# Recognition of an arginine repressor by a two-helix minibinder

The starting design, a minibinder of 66 residues, laid two helices across the arginine repressor from Enterococcus. All structures and binding effects described here were predicted by computation, and none was measured.

Target sequence: MRKAQRHQVIKDLIHQESIHTQEELLGRLKELGVDATQATISRDIRDLKIVKTPDLNGENRFVLFQEMTVPSEEKQAASLNQLIQEHVTKVDTAQFLTILHTLPNNAQLLAAALDEYTLEQKVATLAGFDTIVIITKSVEDAEELAEFFLSRL

Starting binder sequence: SVEADLEEFLRDVRRYGQAFADHAAELAKNSEDPEDAAEIVAFYGELFLEFLGRLLRRFLRRVRAQ

Predicted complex (target, then binder):
């Protein structure tokens, strides 16, 4: 495979998937029939100006530097904080569940807004009329997520 | 507030700086040539300085808007 073709496969992979390490990238390339050494991939990463950016969950993932921006993340975070402050009335936990109580008829709106964010602890969200149930992976995750919401009331 | 904006700026400098440093270290670890390892560090150091400039401009815009 020519270098330019290999570079395009790499770019497509990091756009389509969250890839965290050079070893992971090489493994995915092998699954796609691209046979390259670690040394070759290390040079490709540099040639493409691939860097790592922290994600919302604190894990670093590969991105192209030219696509790495300092977006108005404050604007998105402020919007979520405002929605929480305006609509959430109480936060509870029940085992691996984080429970948000909302103003009447606001659960669906808030749940939709929450779906725009990556919450690593979240498995699923169910919204009713005035209650959102967030199913998490563990009791610890539910408590951590509850503190996230409580700190923003 | 200026204090909150400063704290965010410093937090971003630390977390992005760590991400750039860890990335450069991983690439340098796969290098058997000390000169190539130095080039990797310099390359990603320069990219981090460019990104740091973006973080600083964001901070200054926010302070000036207040």
């Amino acid at each position: 495979m020519r270098k330019a073709q290999r570079h395009q496969v790499i770019k497509d992979l990091i756009h389509q998937e969250s890839i965290h390490t050079q070893e992971e990238l090489l493994g995915r390339l092998k699954e796609l029939g691209v046979d390259a050494t670690q040394a070759t991939i290390s040079r490709d990463i540099r040639d493409l100006k691939i860097v790592k950016t922290p994600d919302l969950n604190g894990e670093n993932r590969f991105v192209l530097f030219q696509e790495m921006t300092v977006p108005s993340e404050e604007k998105q975070a402020a919007s979520l904080n405002q929605l929480i402050q305006e609509h959430v009335t109480k936060v509870d936990t029940a085992q691996f569940l984080t429970i948000l109580h909302t103003l009447p008829n606001n659960a669906q709106l808030l749940a939709a807004a929450l779906d725009e964010y990556t919450l690593e602890q979240k498995v699923a969200t169910l919204a009713g009329f005035d209650t959102i149930v967030i199913i998490t992976k563990s009791v610890e995750d539910a408590e951590e997520l509850a503190e996230f919401f409580l700190s923003r009331l | 507030s200026v204090e909150a904006d400063l704290e965010e700026f410093l937090r971003d400098v630390r977390r992005y700086g760590q991400a750039f440093a860890d990335h450069a270290a991983e690439l340098a670890k796969n290098s058997e040539d000390p000169e190539d390892a130095a080039e990797i560090v310099a390359f990603y150091g320069e990219l981090f300085l460019e990104f740091l400039g973006r973080l600083l401009r964001r901070f200054l815009r926010r302070v000036r808007a207040q």

The binder's first helix crossed the target strand bearing V51, K52 and P54. Its second ran from target R46 past F65 to the loop bearing M68, T69 and V70. Each variant below was made from, and compared with, the best design so far, called the incumbent. Edited positions always belong to the binder.

## 1. R to S at position 54

Changing R to S at position 54, in the second helix, left predicted affinity about the same. Arginine had rested against target F65 and hydrogen-bonded to the M68 backbone, whereas serine only grazed target V70. Those contacts seemed dispensable, and the starting design stayed the incumbent.

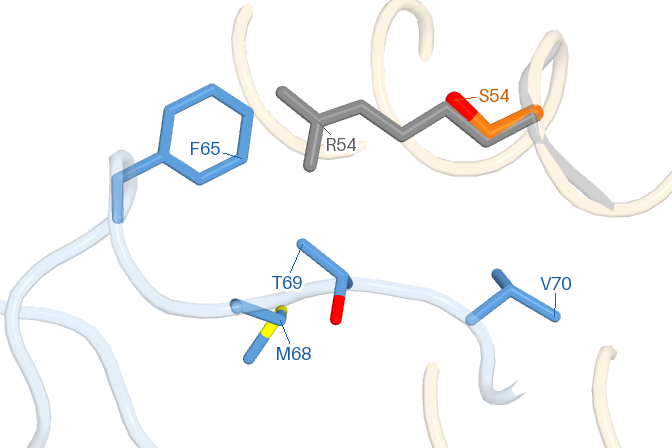
R to S at position 54, with the old side chain gray, the new one orange, and target F65, M68, T69 and V70 blue. Dashes in these pictures mark polar contacts in a single prediction; a bond that most other predictions lack is treated as absent in the text.

## 2. E to L at position 50, F to E at position 51

With E to L at position 50 and F to E at position 51, predicted affinity fell sharply, and the pair was dropped. Both original residues had touched target F65, and the phenylalanine also covered M68, T69 and V70. The variant could not be placed reliably. A charge facing this nonpolar patch was a plausible cause, but neither edit was tested alone.

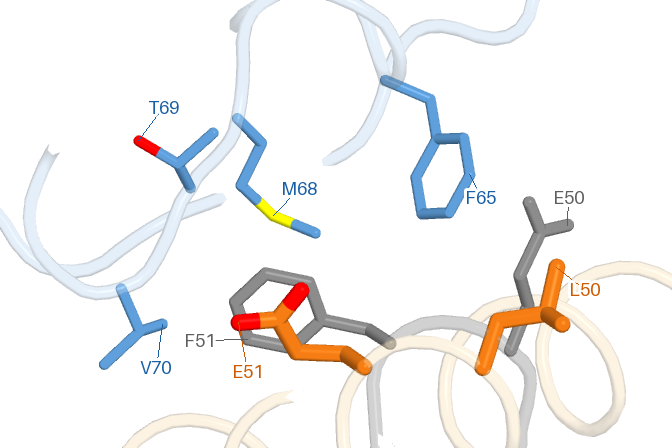
E to L at position 50 and F to E at position 51, with target F65, M68, T69 and V70.

## 3. R to K at position 54

The edit R to K at position 54 made no appreciable difference to predicted affinity and was not kept. Lysine preserved the charge but only brushed target M68 and V70, again suggesting that arginine's backbone hydrogen bond mattered little.

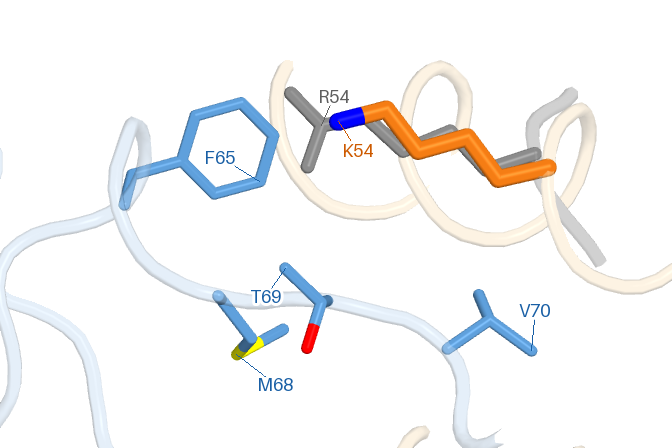
R to K at position 54, with target F65, M68, T69 and V70.

## 4. E to Y at position 26

Predicted affinity held steady with E to Y at position 26, in the first helix. A salt bridge to target K52 and a hydrogen bond to the Q22 backbone gave way to packing against Q22. Binder N30 lost its bond to target Q22, while binder R62 gained a salt bridge to target E73. Gains may have offset losses; the incumbent stood.

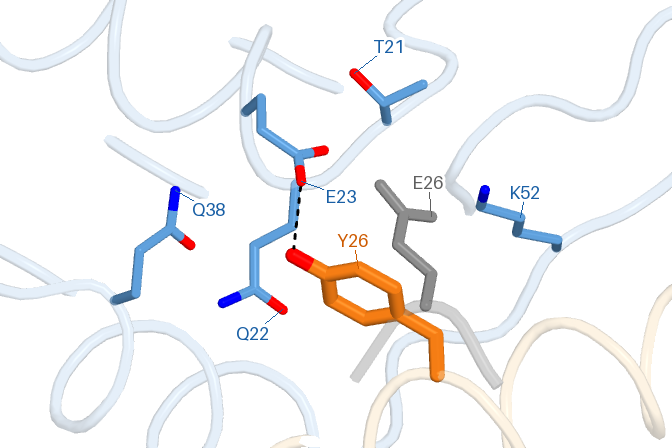
E to Y at position 26, with target T21, Q22 and K52.

## 5. L to Y at position 27

After L to Y at position 27, predicted affinity was lower, and leucine was retained. Leucine had lain against target S42 and I45; tyrosine exchanged I45 for R46. Binder E39 replaced D36 in pairing with target R46, and binder H23 and N30 lost hydrogen bonds. The polar-tipped ring may have unsettled its neighbors.

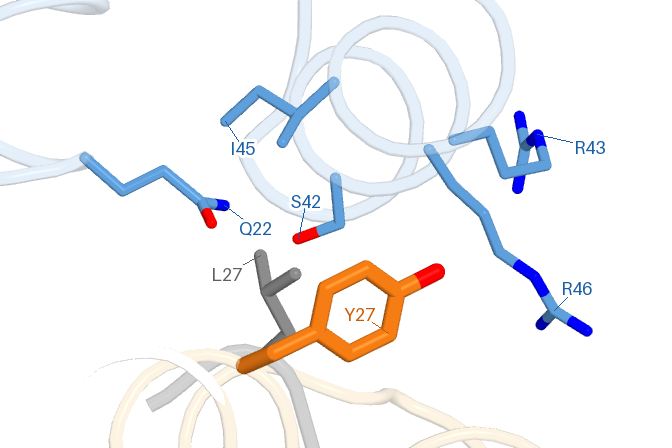
L to Y at position 27, with target S42, I45 and R46.

## 6. A to G at position 19

Trimming A to G at position 19, in the first helix, scarcely moved predicted affinity. Alanine's methyl group had met target P54, while glycine barely reached target N60. That small contact appeared to contribute little, and the edit was set aside.

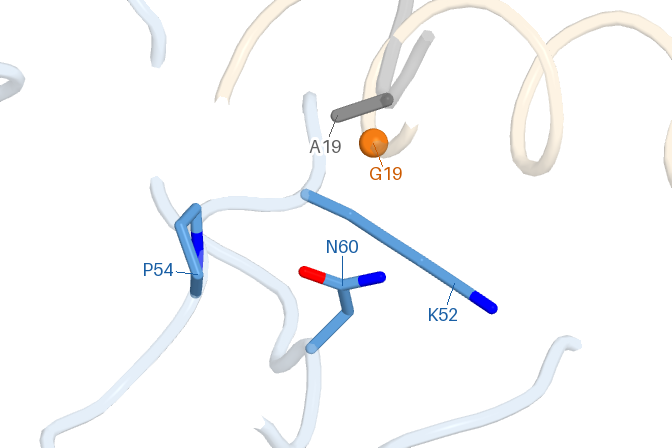
A to G at position 19, with target K52, P54 and N60.

## 7. R to S at position 58

With R to S at position 58, predicted affinity rose, and the variant became the incumbent. Arginine, late in the second helix, had leaned on target V70. Serine instead hydrogen-bonded to target S72 and packed against E73. A short polar side chain probably let this stretch of the target settle closer.

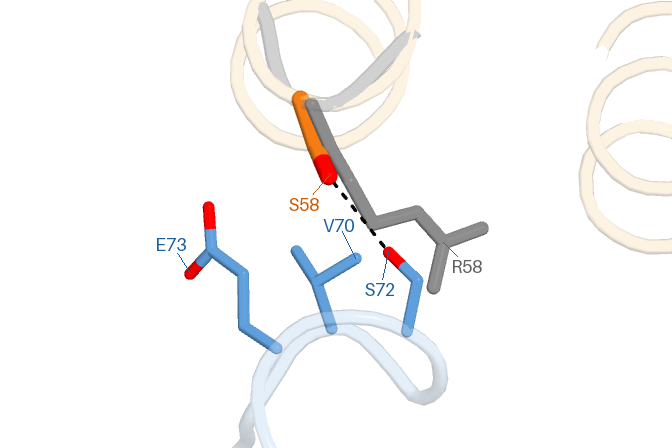
R to S at position 58, with the old binder laid onto the new pose beside target V70, S72 and E73.

## 8. F to Y at position 51

Changing F to Y at position 51 gave similar predicted affinity and was not carried forward. The ring still met target F65 and M68, while a hydrogen bond to the T69 backbone replaced packing on T69 and V70, apparently an even trade.

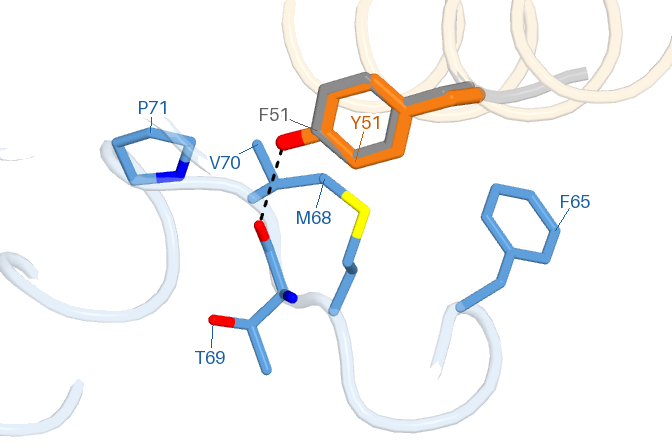
F to Y at position 51, with target F65, M68, T69 and V70.

## 9. H to V at position 23, D to G at position 33

Together, H to V at position 23 and D to G at position 33 improved the modelled interface, and both entered the incumbent. Histidine had bonded to the target I50 backbone and touched V51, K52 and F62. Valine touched only K52, but binder A19 gained contacts with target K52, T53 and N60. Position 33, in the binder's loop, had no lasting target contact before or after. A smaller side chain may have reseated the first helix, or glycine may have eased the turn; the effects were not separated.

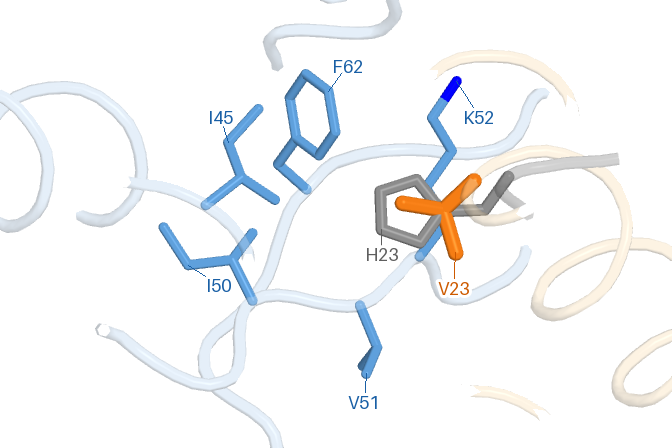
H to V at position 23, with target I50, V51, K52 and F62.

## 10. Q to Y at position 18

Predicted affinity was essentially unchanged by Q to Y at position 18, which was not kept. Both side chains merely skimmed target N60 from the first helix, so the ring seemingly had little surface to cover.

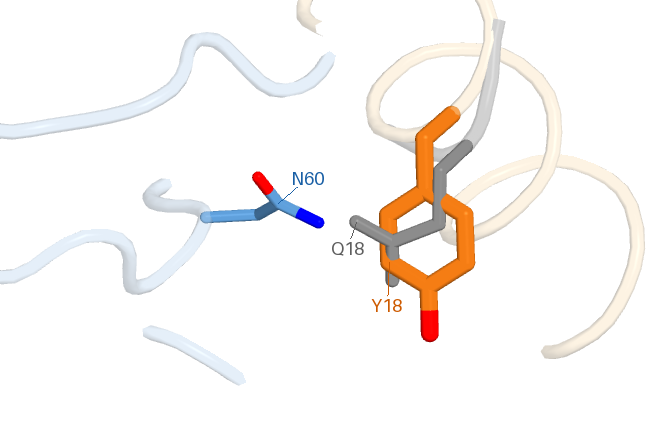
Q to Y at position 18, with target N60.

## 11. E to R at position 3

Reversing a charge, E to R at position 3, left predicted affinity level and the incumbent in place. Neither residue, near the start of the first helix, engaged the target consistently.

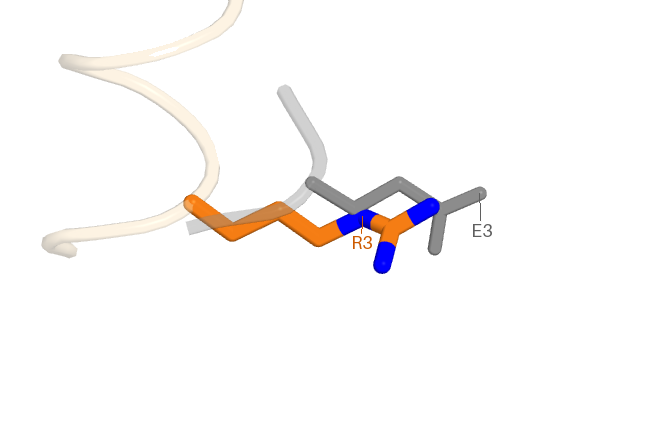
E to R at position 3, with no target residue near enough to draw.

## 12. N to D at position 30

The variant with N to D at position 30 roughly matched the incumbent in predicted affinity and did not replace it. At this end of the first helix, hydrogen bonding and packing moved from target Q22 to Q38. One glutamine apparently served as well as the other.

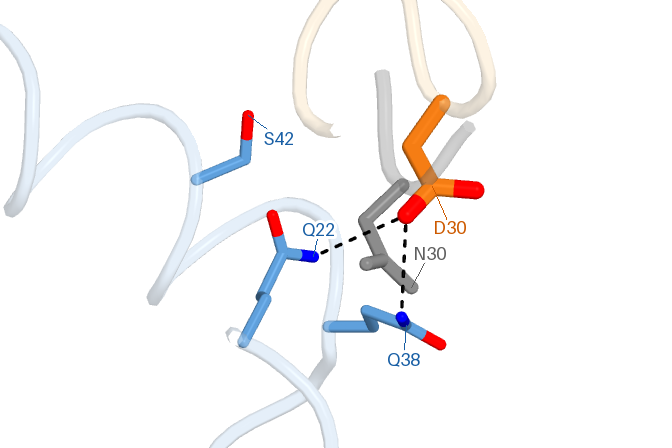
N to D at position 30, with target Q22, Q38 and S42.

## 13. D to H at position 22, E to N at position 26

When D to H at position 22 accompanied E to N at position 26, predicted affinity fell, and both were discarded. Each acid had formed a salt bridge with target K52. Histidine only grazed target N60, to which aspartate had hydrogen-bonded, and asparagine bonded to target Q22. Since variant 4 had tolerated losing E26 in an earlier background, the cost may have come from losing D22 or both acids together.

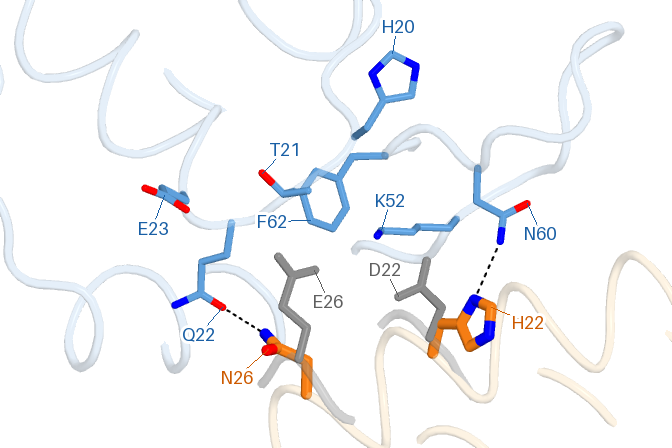
D to H at position 22 and E to N at position 26, with target T21, Q22, K52 and N60.

## 14. F to Y at position 51

Repeated on the newer incumbent, F to Y at position 51 again left predicted affinity about the same. Tyrosine gave up target V70, picked up F65, kept M68 and bonded to the T69 backbone. Either ring seemed to suit the site, and phenylalanine stayed.

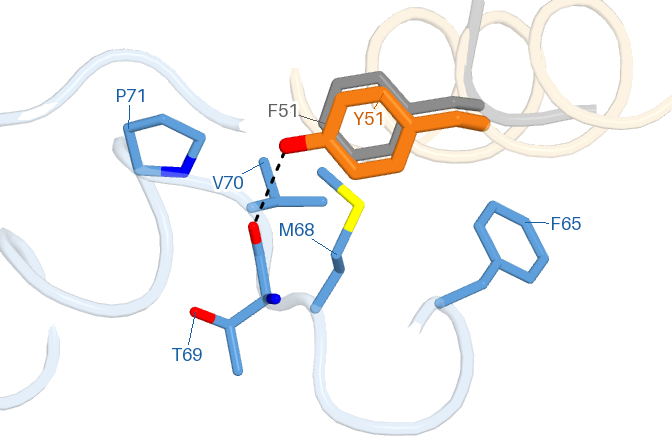
F to Y at position 51, with target F65, M68, T69 and V70.

## 15. I to Y at position 40, L to M at position 55

Combining I to Y at position 40 with L to M at position 55 had little effect on predicted affinity, and neither was kept. Along the second helix, tyrosine held the contact with target R46 and added S42, while methionine met target V70 as leucine had. Contacts gained elsewhere may have balanced losses such as the salt bridge from binder D36 to target R46.

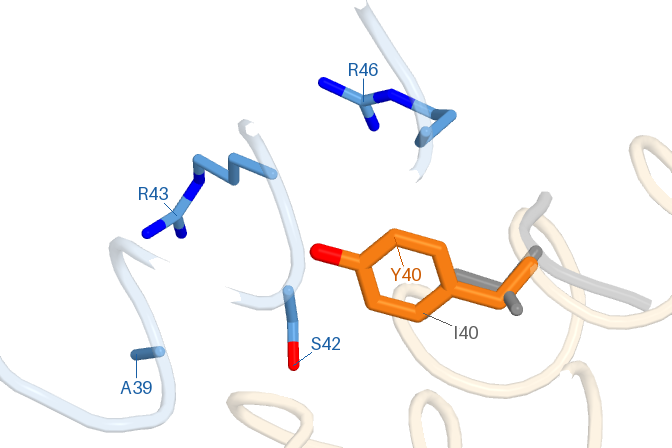
I to Y at position 40, with target A39, S42, R43 and R46.

## 16. Q to T at position 18, F to W at position 20

With Q to T at position 18 and F to W at position 20, the modelled interface deteriorated, and the incumbent stood. Threonine lost a marginal contact with target N60. Tryptophan kept phenylalanine's packing on target V51, F65 and M68 and added a bond to the K52 backbone, although binder A19 lost target T53. These contacts did not clearly explain the decline. The larger ring or threonine's poorer fit to a helix could have contributed.

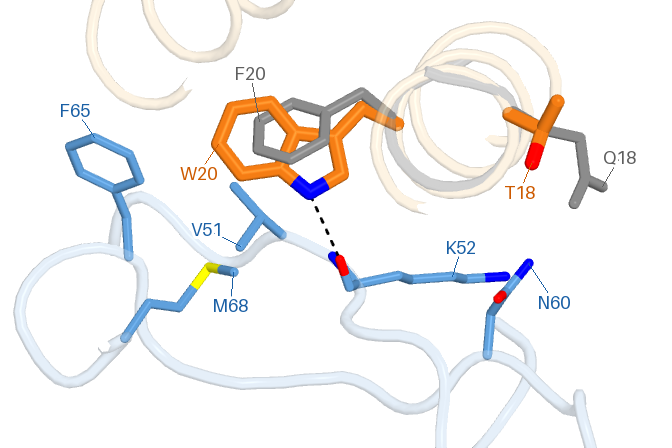
Q to T at position 18 and F to W at position 20, with target V51, K52, N60, F65 and M68.

## 17. F to E at position 20, L to Y at position 27

For F to E at position 20 with L to Y at position 27, predicted affinity was far lower, and the pair was dropped. Glutamate lost the packing on target V51, F65 and M68, a nonpolar surface ill suited to a charge. Tyrosine kept target I45 but lost S42. Tyrosine alone had cost less in an earlier background, suggesting that losing F20 added to the penalty.

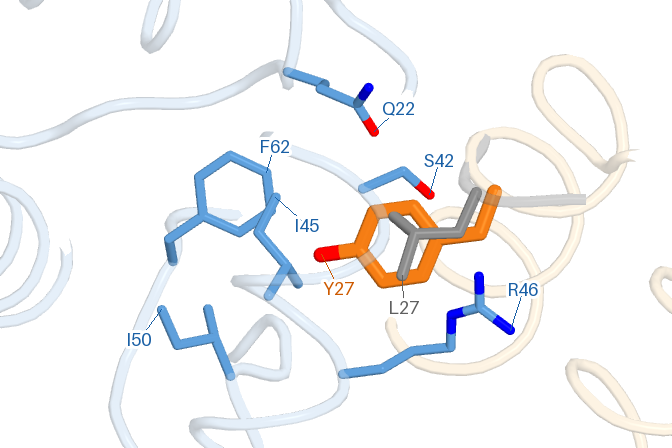
L to Y at position 27, with target S42, I45 and R46.

## 18. L to F at position 27

Changing L to F at position 27 left predicted affinity comparable and was not adopted. Phenylalanine preserved the contacts with target S42 and I45 and also reached Q22 and F62. A ring could therefore fit, which pointed to the hydroxyl as tyrosine's likely liability.

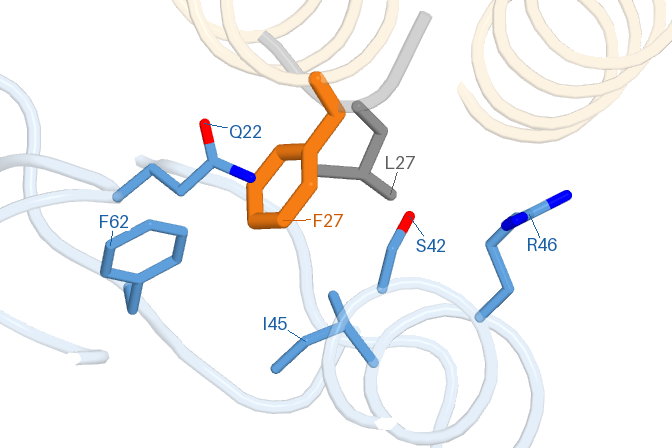
L to F at position 27, with target Q22, S42, I45 and F62.

## The final design and the target's preferences

The best design was variant 9, carrying H to V at position 23, D to G at position 33 and R to S at position 58. Its predicted affinity was far higher than that of the start, and its interface was modelled with confidence.

Final binder sequence: SVEADLEEFLRDVRRYGQAFADVAAELAKNSEGPEDAAEIVAFYGELFLEFLGRLLRSFLRRVRAQ

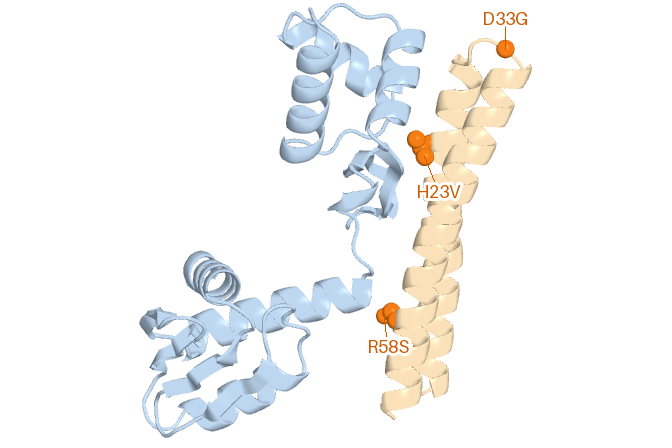
The whole final complex, with the target pale blue, the binder pale orange and the side chains that differ from the start as orange spheres.

The predictions favored an aromatic center: binder F20 against target V51, F65 and M68, and F or Y at position 51 against the target loop from M68 to V70. Position 27 suited L or F against target S42 and I45. Around these, they favored acidic binder D22 and E26 beside target K52, serine at position 58 beside target S72, and binder V23 and G33 as a pair. Positions 3, 18, 19, 30 and 54 tolerated the single edits tried.

They disfavored tyrosine at position 27, removal of both acids beside target K52, and binder W20 combined with T18. The largest predicted losses came from paired edits that put glutamate in place of binder F20 or F51, suggesting that charge is best kept off this target's nonpolar patch.